The target is a bacterial SCP2 domain-containing protein.

Target sequence: MRFLTAEWVDALDAALDAAHDVAEATRGIELVVQQEIHFAPEGDSAFHMSFQRGRVSARHGRHAEPDICFSQDYDTAVAIATGRLSAQTAFLQHRLRVQGDVVRLLEYQGALARVADVFAQLRENTEY

Starting minibinder: SKKYSEVEEIVVAIDLISGGKTKEEIEEAIKYEKDEKYIREILKAILIDNYGDEGKKQLRKMIEFFKKNGNYEAAKIVEEFLKEVD

Structure prediction before any mutation:
């Protein structure tokens, strides 16, 4: 499945739903994080992750009221996902822009480790 | 248990949610980049990414978060930075 397509987002959603450790780690979290992707092969796209007190979902498209919005070009997203660029470097270079209630990320940082493990699970079947 | 976060933990969270690295991979890298110049670059990026006064509002929220969690050293770093840009 190709990175950041609707199919890829559906696979992410299924993997999040199946991850018992994600549910346990995120029980105290209510948050909507949106990803805006520009210049993807099929045009501009977005997806969002919703944290609802232990239920974490991913959906293609835009949420009406995201708490935090990430913005980046497709090439930047690929570089991060393939390890060619750190997300930290991309953030400091303004290639990955982060807007909104960013202190929530600091508060919830520990729980996001389990979410990152789900992203790692998808890599094997992802085409970049 | 009670948990204290330093300023750089916000970029750890960004990395985790961006899907590029696991927690373990990030922790190895961050230990080499923990200096004041790096911390100040993080705070600048928050200001630049958030238009108008929103960036400064986020820095004030960060100060209160650190104080609430007893991390007075991190709170002081952010306070000193904010004075320079106010």
């Amino acid at each position: 499945m190709r990175f950041l397509t609707a199919e890829w987002v559906d696979a992410l959603d299924a993997a999040l739903d199946a991850a018992h450790d994600v549910a346990e780690a995120t029980r105290g979290i209510e948050l909507v994080v949106q990803q805006e992707i520009h210049f993807a092969p099929e045009g501009d796209s977005a997806f969002h992750m919703s944290f609802q007190r232990g239920r974490v979902s991913a959906r293609h498209g835009r949420h009406a009221e995201p708490d935090i919005c990430f913005s980046q070009d497709y090439d930047t997203a690929v570089a991060i996902a393939t390890g060619r660029l750190s997300a930290q470097t991309a953030f400091l270079q303004h290639r990955l822009r982060v807007q909104g209630d960013v202190v929530r990320l600091l508060e919830y940082q520990g729980a996001l480790a389990r979410v990152a493990d789900v992203f790692a699970q998808l890599r094997e079947n992802t085409e970049y | 248990s009670k948990k204290y976060s330093e300023v750089e933990e916000i970029v750890v969270a960004i990395d985790l949610i961006s899907g590029g690295k696991t927690k373990e991979e990030i922790e190895e890298a961050i230990k080499y980049e923990k200096d004041e110049k790096y911390i100040r670059e993080i705070l600048k990026a928050i200001l630049i990414d958030n238009y108008g006064d929103e960036g400064k509002k986020q820095l004030r929220k960060m100060i209160e978060f650190f104080k609430k969690n007893g991390n007075y050293e991190a709170a002081k770093i952010v306070e000193e930075f904010l004075k320079e840009v106010d």

Every structure and outcome here is computed by a model, so the effects are plausible but have not been measured.

The first trial is E9K, in the binder's first helix, and it is predicted to favor binding. The glutamate hydrogen-bonds to the target's Q109, while the lysine simply rests against it. Nearby, the binder's D15 loses its hold on target Q88. These contacts don't readily explain the gain, but the variant becomes the template, the design that further swaps build on.

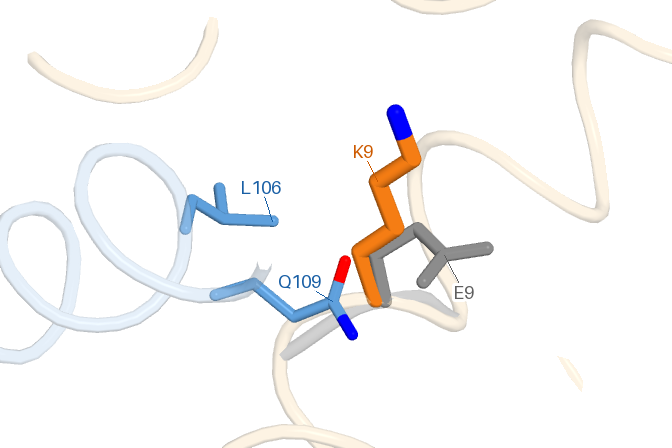
E9K beside target L106 and Q109, with the old side chain in gray, the new one in orange and target residues in blue. These views use one predicted model apiece and draw its polar contacts as dashes; a bond that most other predictions lack is treated as absent in the text.

Variant L16Y, modelled against the target, shows a gain in affinity. Further along helix 1, the leucine lies against target L112, A113 and A116. The tyrosine keeps L112 and A113, reaches Q109 and forms a backbone-to-backbone hydrogen bond with A116. Its broad ring probably covers this stretch of target helix more fully. The swap joins the template.

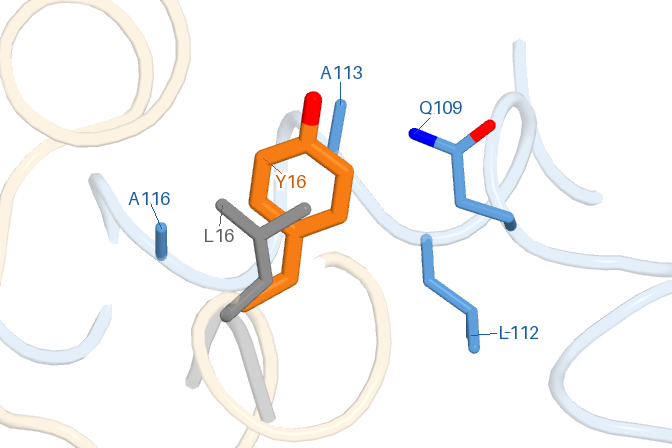
L16Y with target Q109, L112, A113 and A116.

There is reason to expect that Q58E makes binding much weaker. In helix 4, the glutamine hydrogen-bonds to the backbone of target V102 and V103 and sits against D101. With glutamate, the model cannot place the binder reliably. The shape is nearly the same, but glutamate cannot donate a hydrogen bond and would bring a negative charge close to D101, either of which could be the cause. Q58 stays.

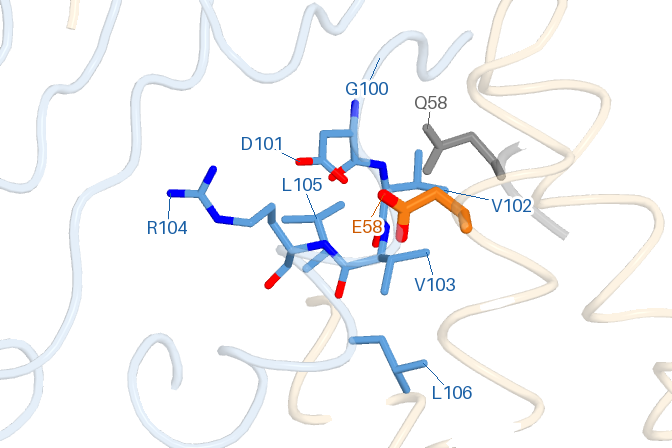
Q58E laid onto the earlier design's pose, with target G100 through L106.

Together, I10L, K23R, A29K and D49S are predicted to be favorable for binding. In helix 1, position 10 extends its hydrophobic contact from target L106 to V102 and L105. In helix 2, R23 forms a salt bridge with target D117, though it stays near the positive R114, and K29 finds a hydrogen bond to target Q88 where alanine had no steady partner. In helix 3, S49 keeps the aspartate's hydrogen bond to the backbone of target V98. No one swap can take the credit, and all four enter the template.

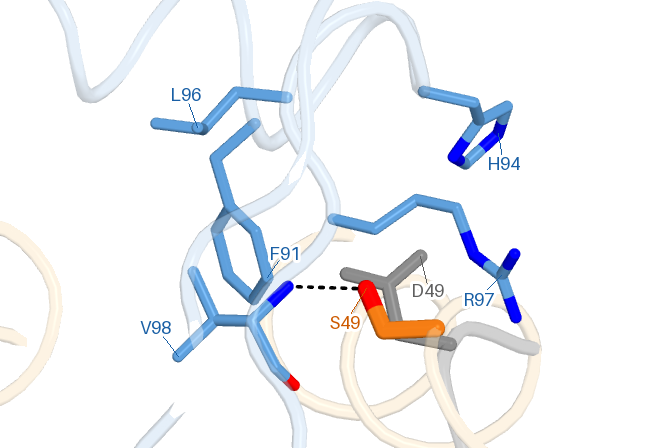
D49S with target F91, H94, L96, R97 and V98.

The variant with E6D, A13Y, R23E and K29E shows a large computed loss in affinity. Position 6 only grazes target L106 either way. Y13 adds target L106 and G110 to the alanine's contacts, but the binder's K9 and V12 come away from Q109, so the ring may be crowding the helices apart. E23 trades the salt bridge with target D117 for one with R114, and E29 loses Q88. The blame can't be divided, and the template stands.

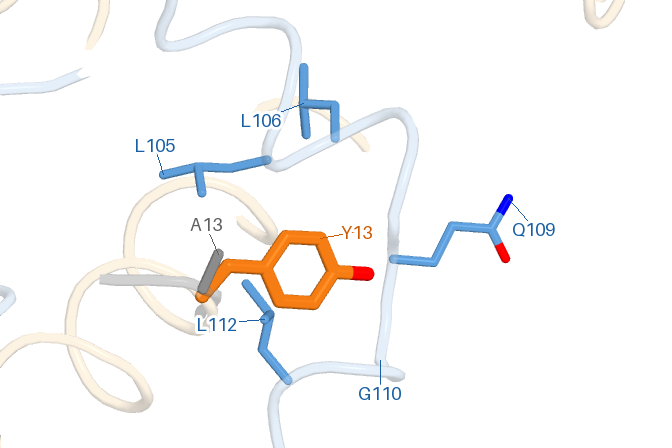
A13Y with target L105, L106, Q109, G110 and L112.

Combining I14W, R23V, Y38W and Q58T is expected to weaken binding sharply. The model finds no convincing complex, so only the old contacts offer clues. The binder's I14 nestles among target F70, A87, F91 and V98, where tryptophan may be too big. The other swaps remove the groups that bond to target D117, Q88 and the backbone around G100. Any of these could matter, and none is kept.

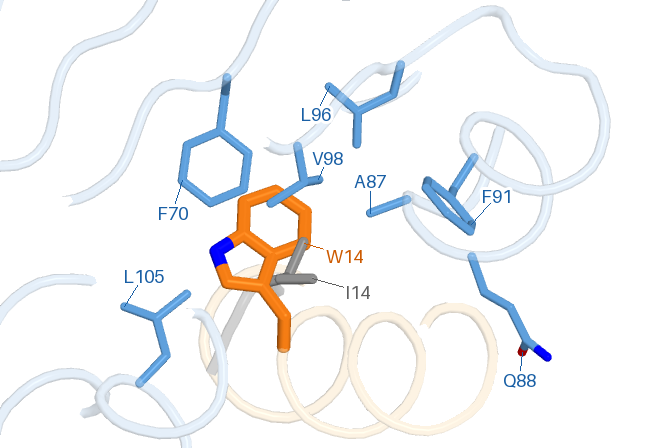
I14W with target F70, A87, F91, V98 and their neighbors.

The set L10I, V11P, F65I and F66R is predicted to be unfavorable for binding. I10 trades target L105 for F91. P11 keeps the valine's contacts with target Q88 and F91, although proline tends to strain a helix. In helix 4, the phenylalanines cover target V103, L106 and E107, which their replacements brush at most. Helix strain and thinner hydrophobic cover are both possible causes, and the set is dropped.

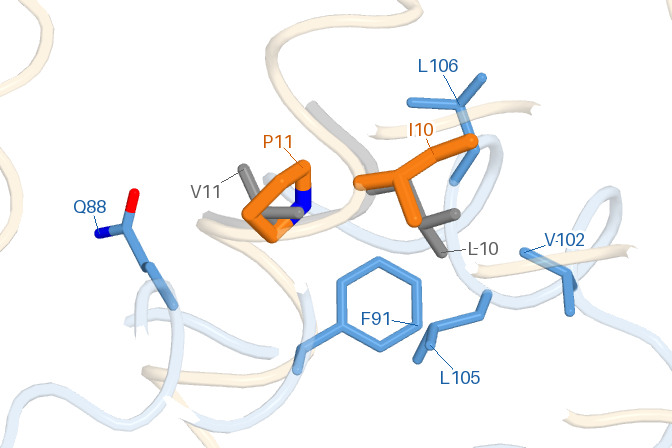
L10I and V11P with target Q88, F91, V102, L105 and L106.

Variant F65L shows essentially no change in modelled affinity. The leucine still meets target V103 and E107 but no longer reaches L106, while the binder's L10 and Q58 pick up contacts elsewhere. An aromatic ring seems unnecessary at this spot on helix 4. With nothing gained, the template keeps F65.

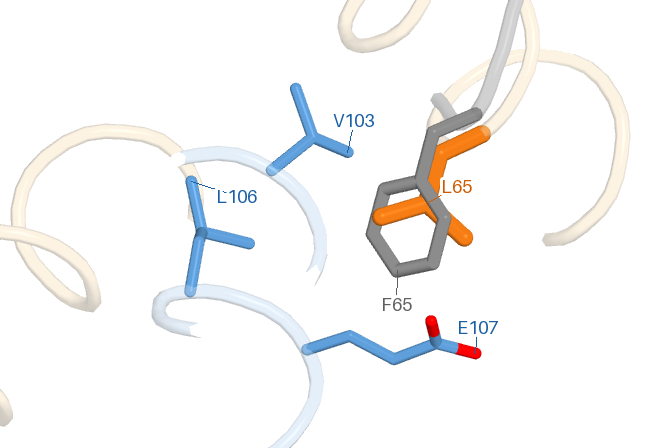
F65L with target V103, L106 and E107.

I17L should make binding neither stronger nor weaker, according to the model. At the end of helix 1, the isoleucine sits among target V33, F70, L112 and V115. Leucine loses V115, holds the rest and adds a hydrogen bond from its backbone to target Q35. This greasy pocket apparently accepts either shape of a similarly sized side chain. I17 remains.

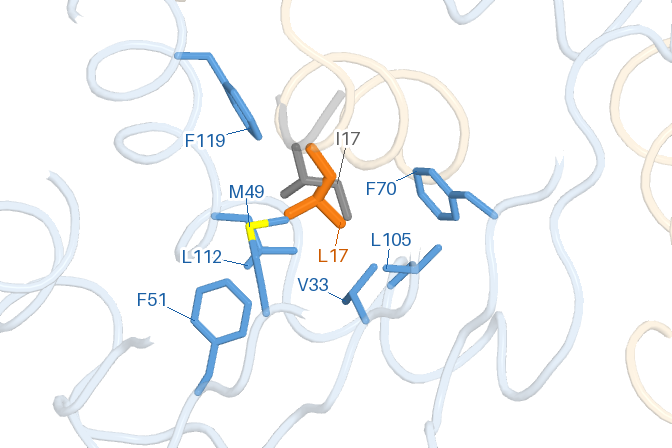
I17L with target V33, M49, F51, F70, L112 and their neighbors.

F66Y is predicted to be neutral for binding. The phenylalanine in helix 4 leans on target L106, whereas the tyrosine only skims it and its hydroxyl finds no partner on the target. That contact may contribute little by itself. The template is unchanged.

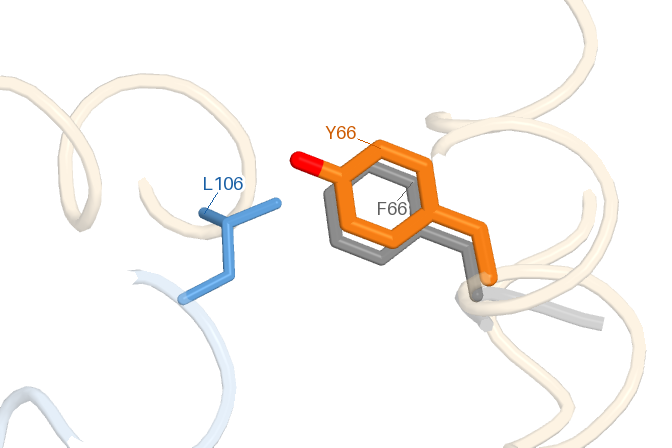
F66Y beside target L106.

The variant carrying D15W, N50T, Q58I and M62F shows a steep drop in computed affinity, and no dependable binding arrangement emerges. In the template, D15 hydrogen-bonds to the backbone of target A87 and Q88, N50 to that of V98 and G100, and Q58 to that of G100 and V102, while M62 touches L106. Bulky or branched replacements probably cannot reproduce those bonds. Still, changing Q58 was very costly even alone, so this trial says little about the other positions. All four swaps are discarded.

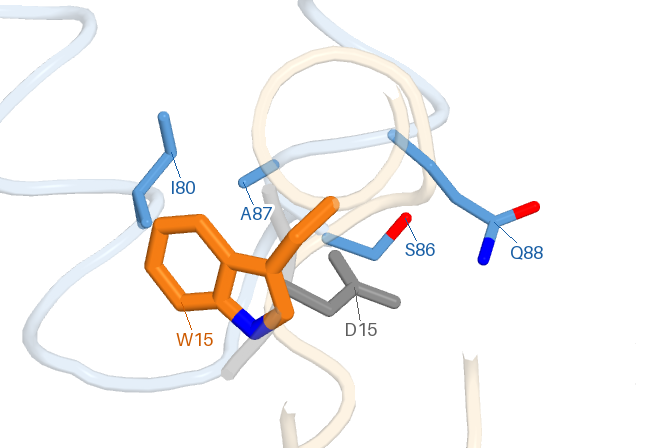
D15W laid onto the earlier design's pose, with target I80, S86, A87 and Q88.

There is reason to expect that I17Y weakens binding. The tyrosine keeps target V33 and F70, reaches Q35 and M49, and hydrogen-bonds to the backbone of V33. But it gives up L112 and V115, and the binder's I14 and D15 lose contacts with target A87. Since leucine is tolerated here, the longer, more polar ring likely fits the pocket less well, despite its new bond. The template keeps isoleucine.

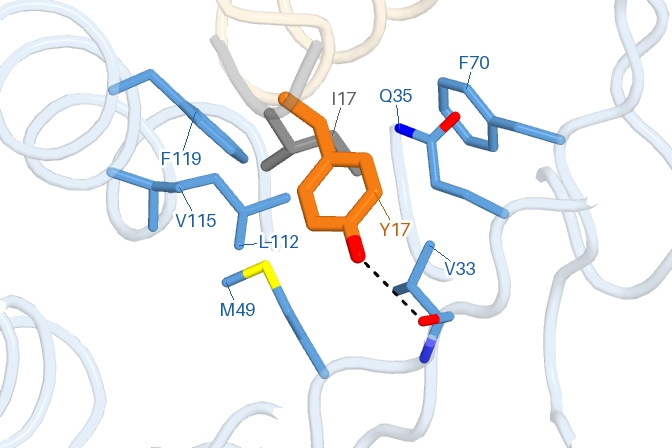
I17Y with target V33, Q35, M49, F70, L112, V115 and F119.

E41K is predicted to be neutral for binding. This helix 3 position makes only glancing contact with target L92, as either glutamate or lysine. The charge reversal probably matters little because the side chain is at the fringe of the interface with no charged target partner. It is not carried forward.

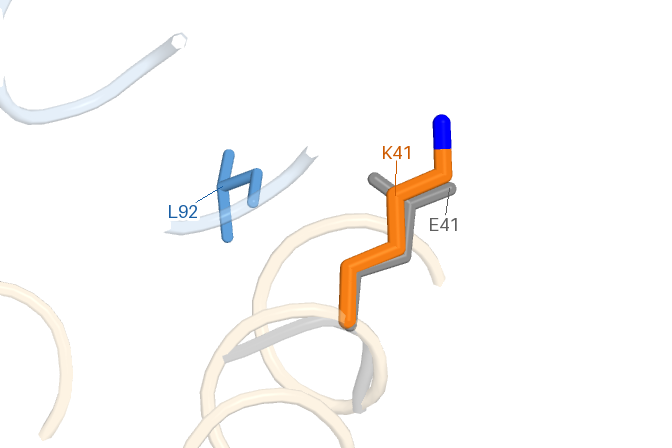
E41K beside target L92.

Variant F65R leaves modelled affinity about where it was. Like leucine before it, arginine keeps target V103 and E107 and lets go of L106. It also forms a salt bridge with E107, which brings no net benefit, perhaps because water competes for charges at the edge of an interface. F65 stays in the template.

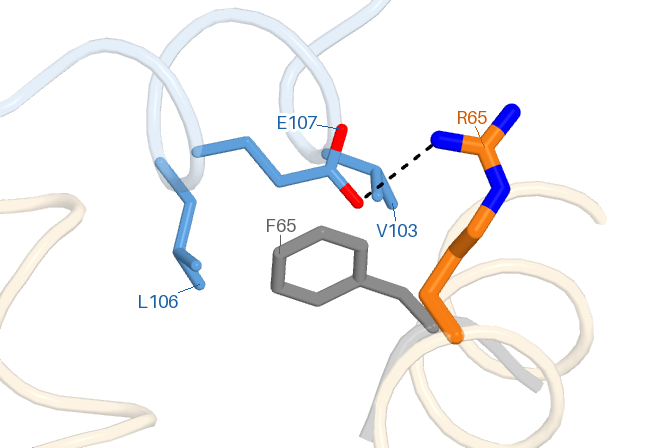
F65R with target V103, L106 and E107.

R23M is expected to make binding weaker. The arginine lies along target A113 and R114 and pairs with D117. Methionine leaves that patch entirely and touches target Q88 as the pose shifts, and the binder's D15 loses its bonds to the backbone of A87 and Q88. A positive charge here may help hold helix 2 in place, which would fit the original lysine's contact with the same patch. R23 is retained.

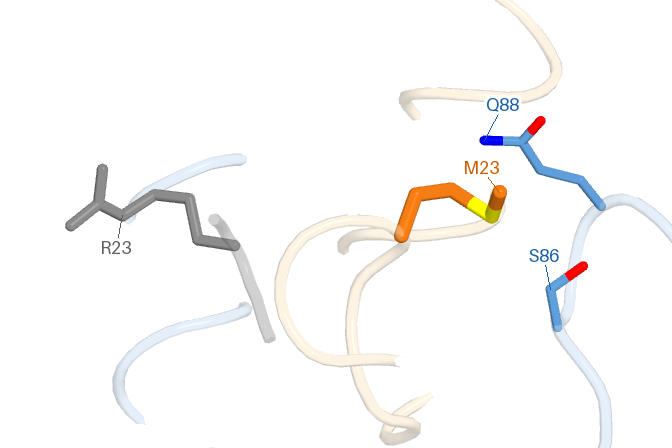
R23M with target S86 and Q88, the old binder laid onto the new pose.

I14L is predicted to be neutral for binding. Leucine loses target A87 but preserves the isoleucine's contacts with F70, F91 and V98. As at position 17, a medium-sized hydrophobic side chain seems to matter more than its exact branching. The template keeps I14.

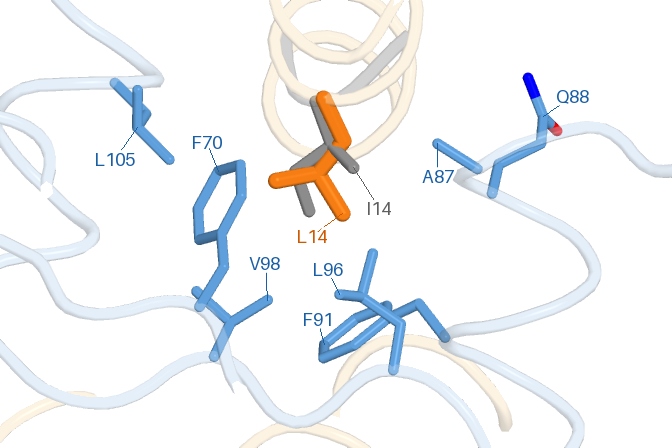
I14L with target F70, A87, F91, V98 and their neighbors.

The best design overall is the template from the fourth trial, carrying E9K, I10L, L16Y, K23R, A29K and D49S. It is predicted to bind far better than the starting design, and the model is confident in its interface.

Final sequence: SKKYSEVEKLVVAIDYISGGKTREEIEEKIKYEKDEKYIREILKAILISNYGDEGKKQLRKMIEFFKKNGNYEAAKIVEEFLKEVD

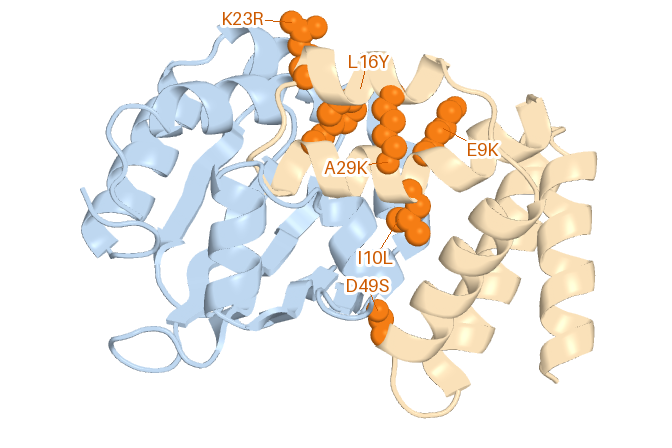
The final complex, with the target in pale blue, the binder in pale orange and the side chains that differ from the start as orange spheres.

Against this target, the predictions favor a binder helix with a well-fitted hydrophobic face. Positions 14 and 17 suit isoleucine or leucine, set against target F70, F91 and V98 on one side and V33 and L112 on the other. Tyrosine improves on leucine at 16, across target Q109, L112 and A113, but is best avoided in the pocket at 17. Lysine is preferred to glutamate at 9. The best design also has leucine at 10 and alanine at 13, both beside target L105, though neither position was tested alone.

Around that core, the predictions favor polar side chains that hold on to the target's backbone. The clearest case is glutamine at 58, next to target G100 to V102, where even glutamate is very costly. D15, S49 and N50 make similar bonds, and K29 and Y38 bond to target Q88, but their individual worth is unresolved. Position 23 does better with arginine, paired with target D117, than with methionine. Positions 41, 65 and 66 tolerate the single swaps tried, with no gain. Above all, the predictions argue against disturbing Q58, or accepting a new polar contact at the expense of a snug hydrophobic fit.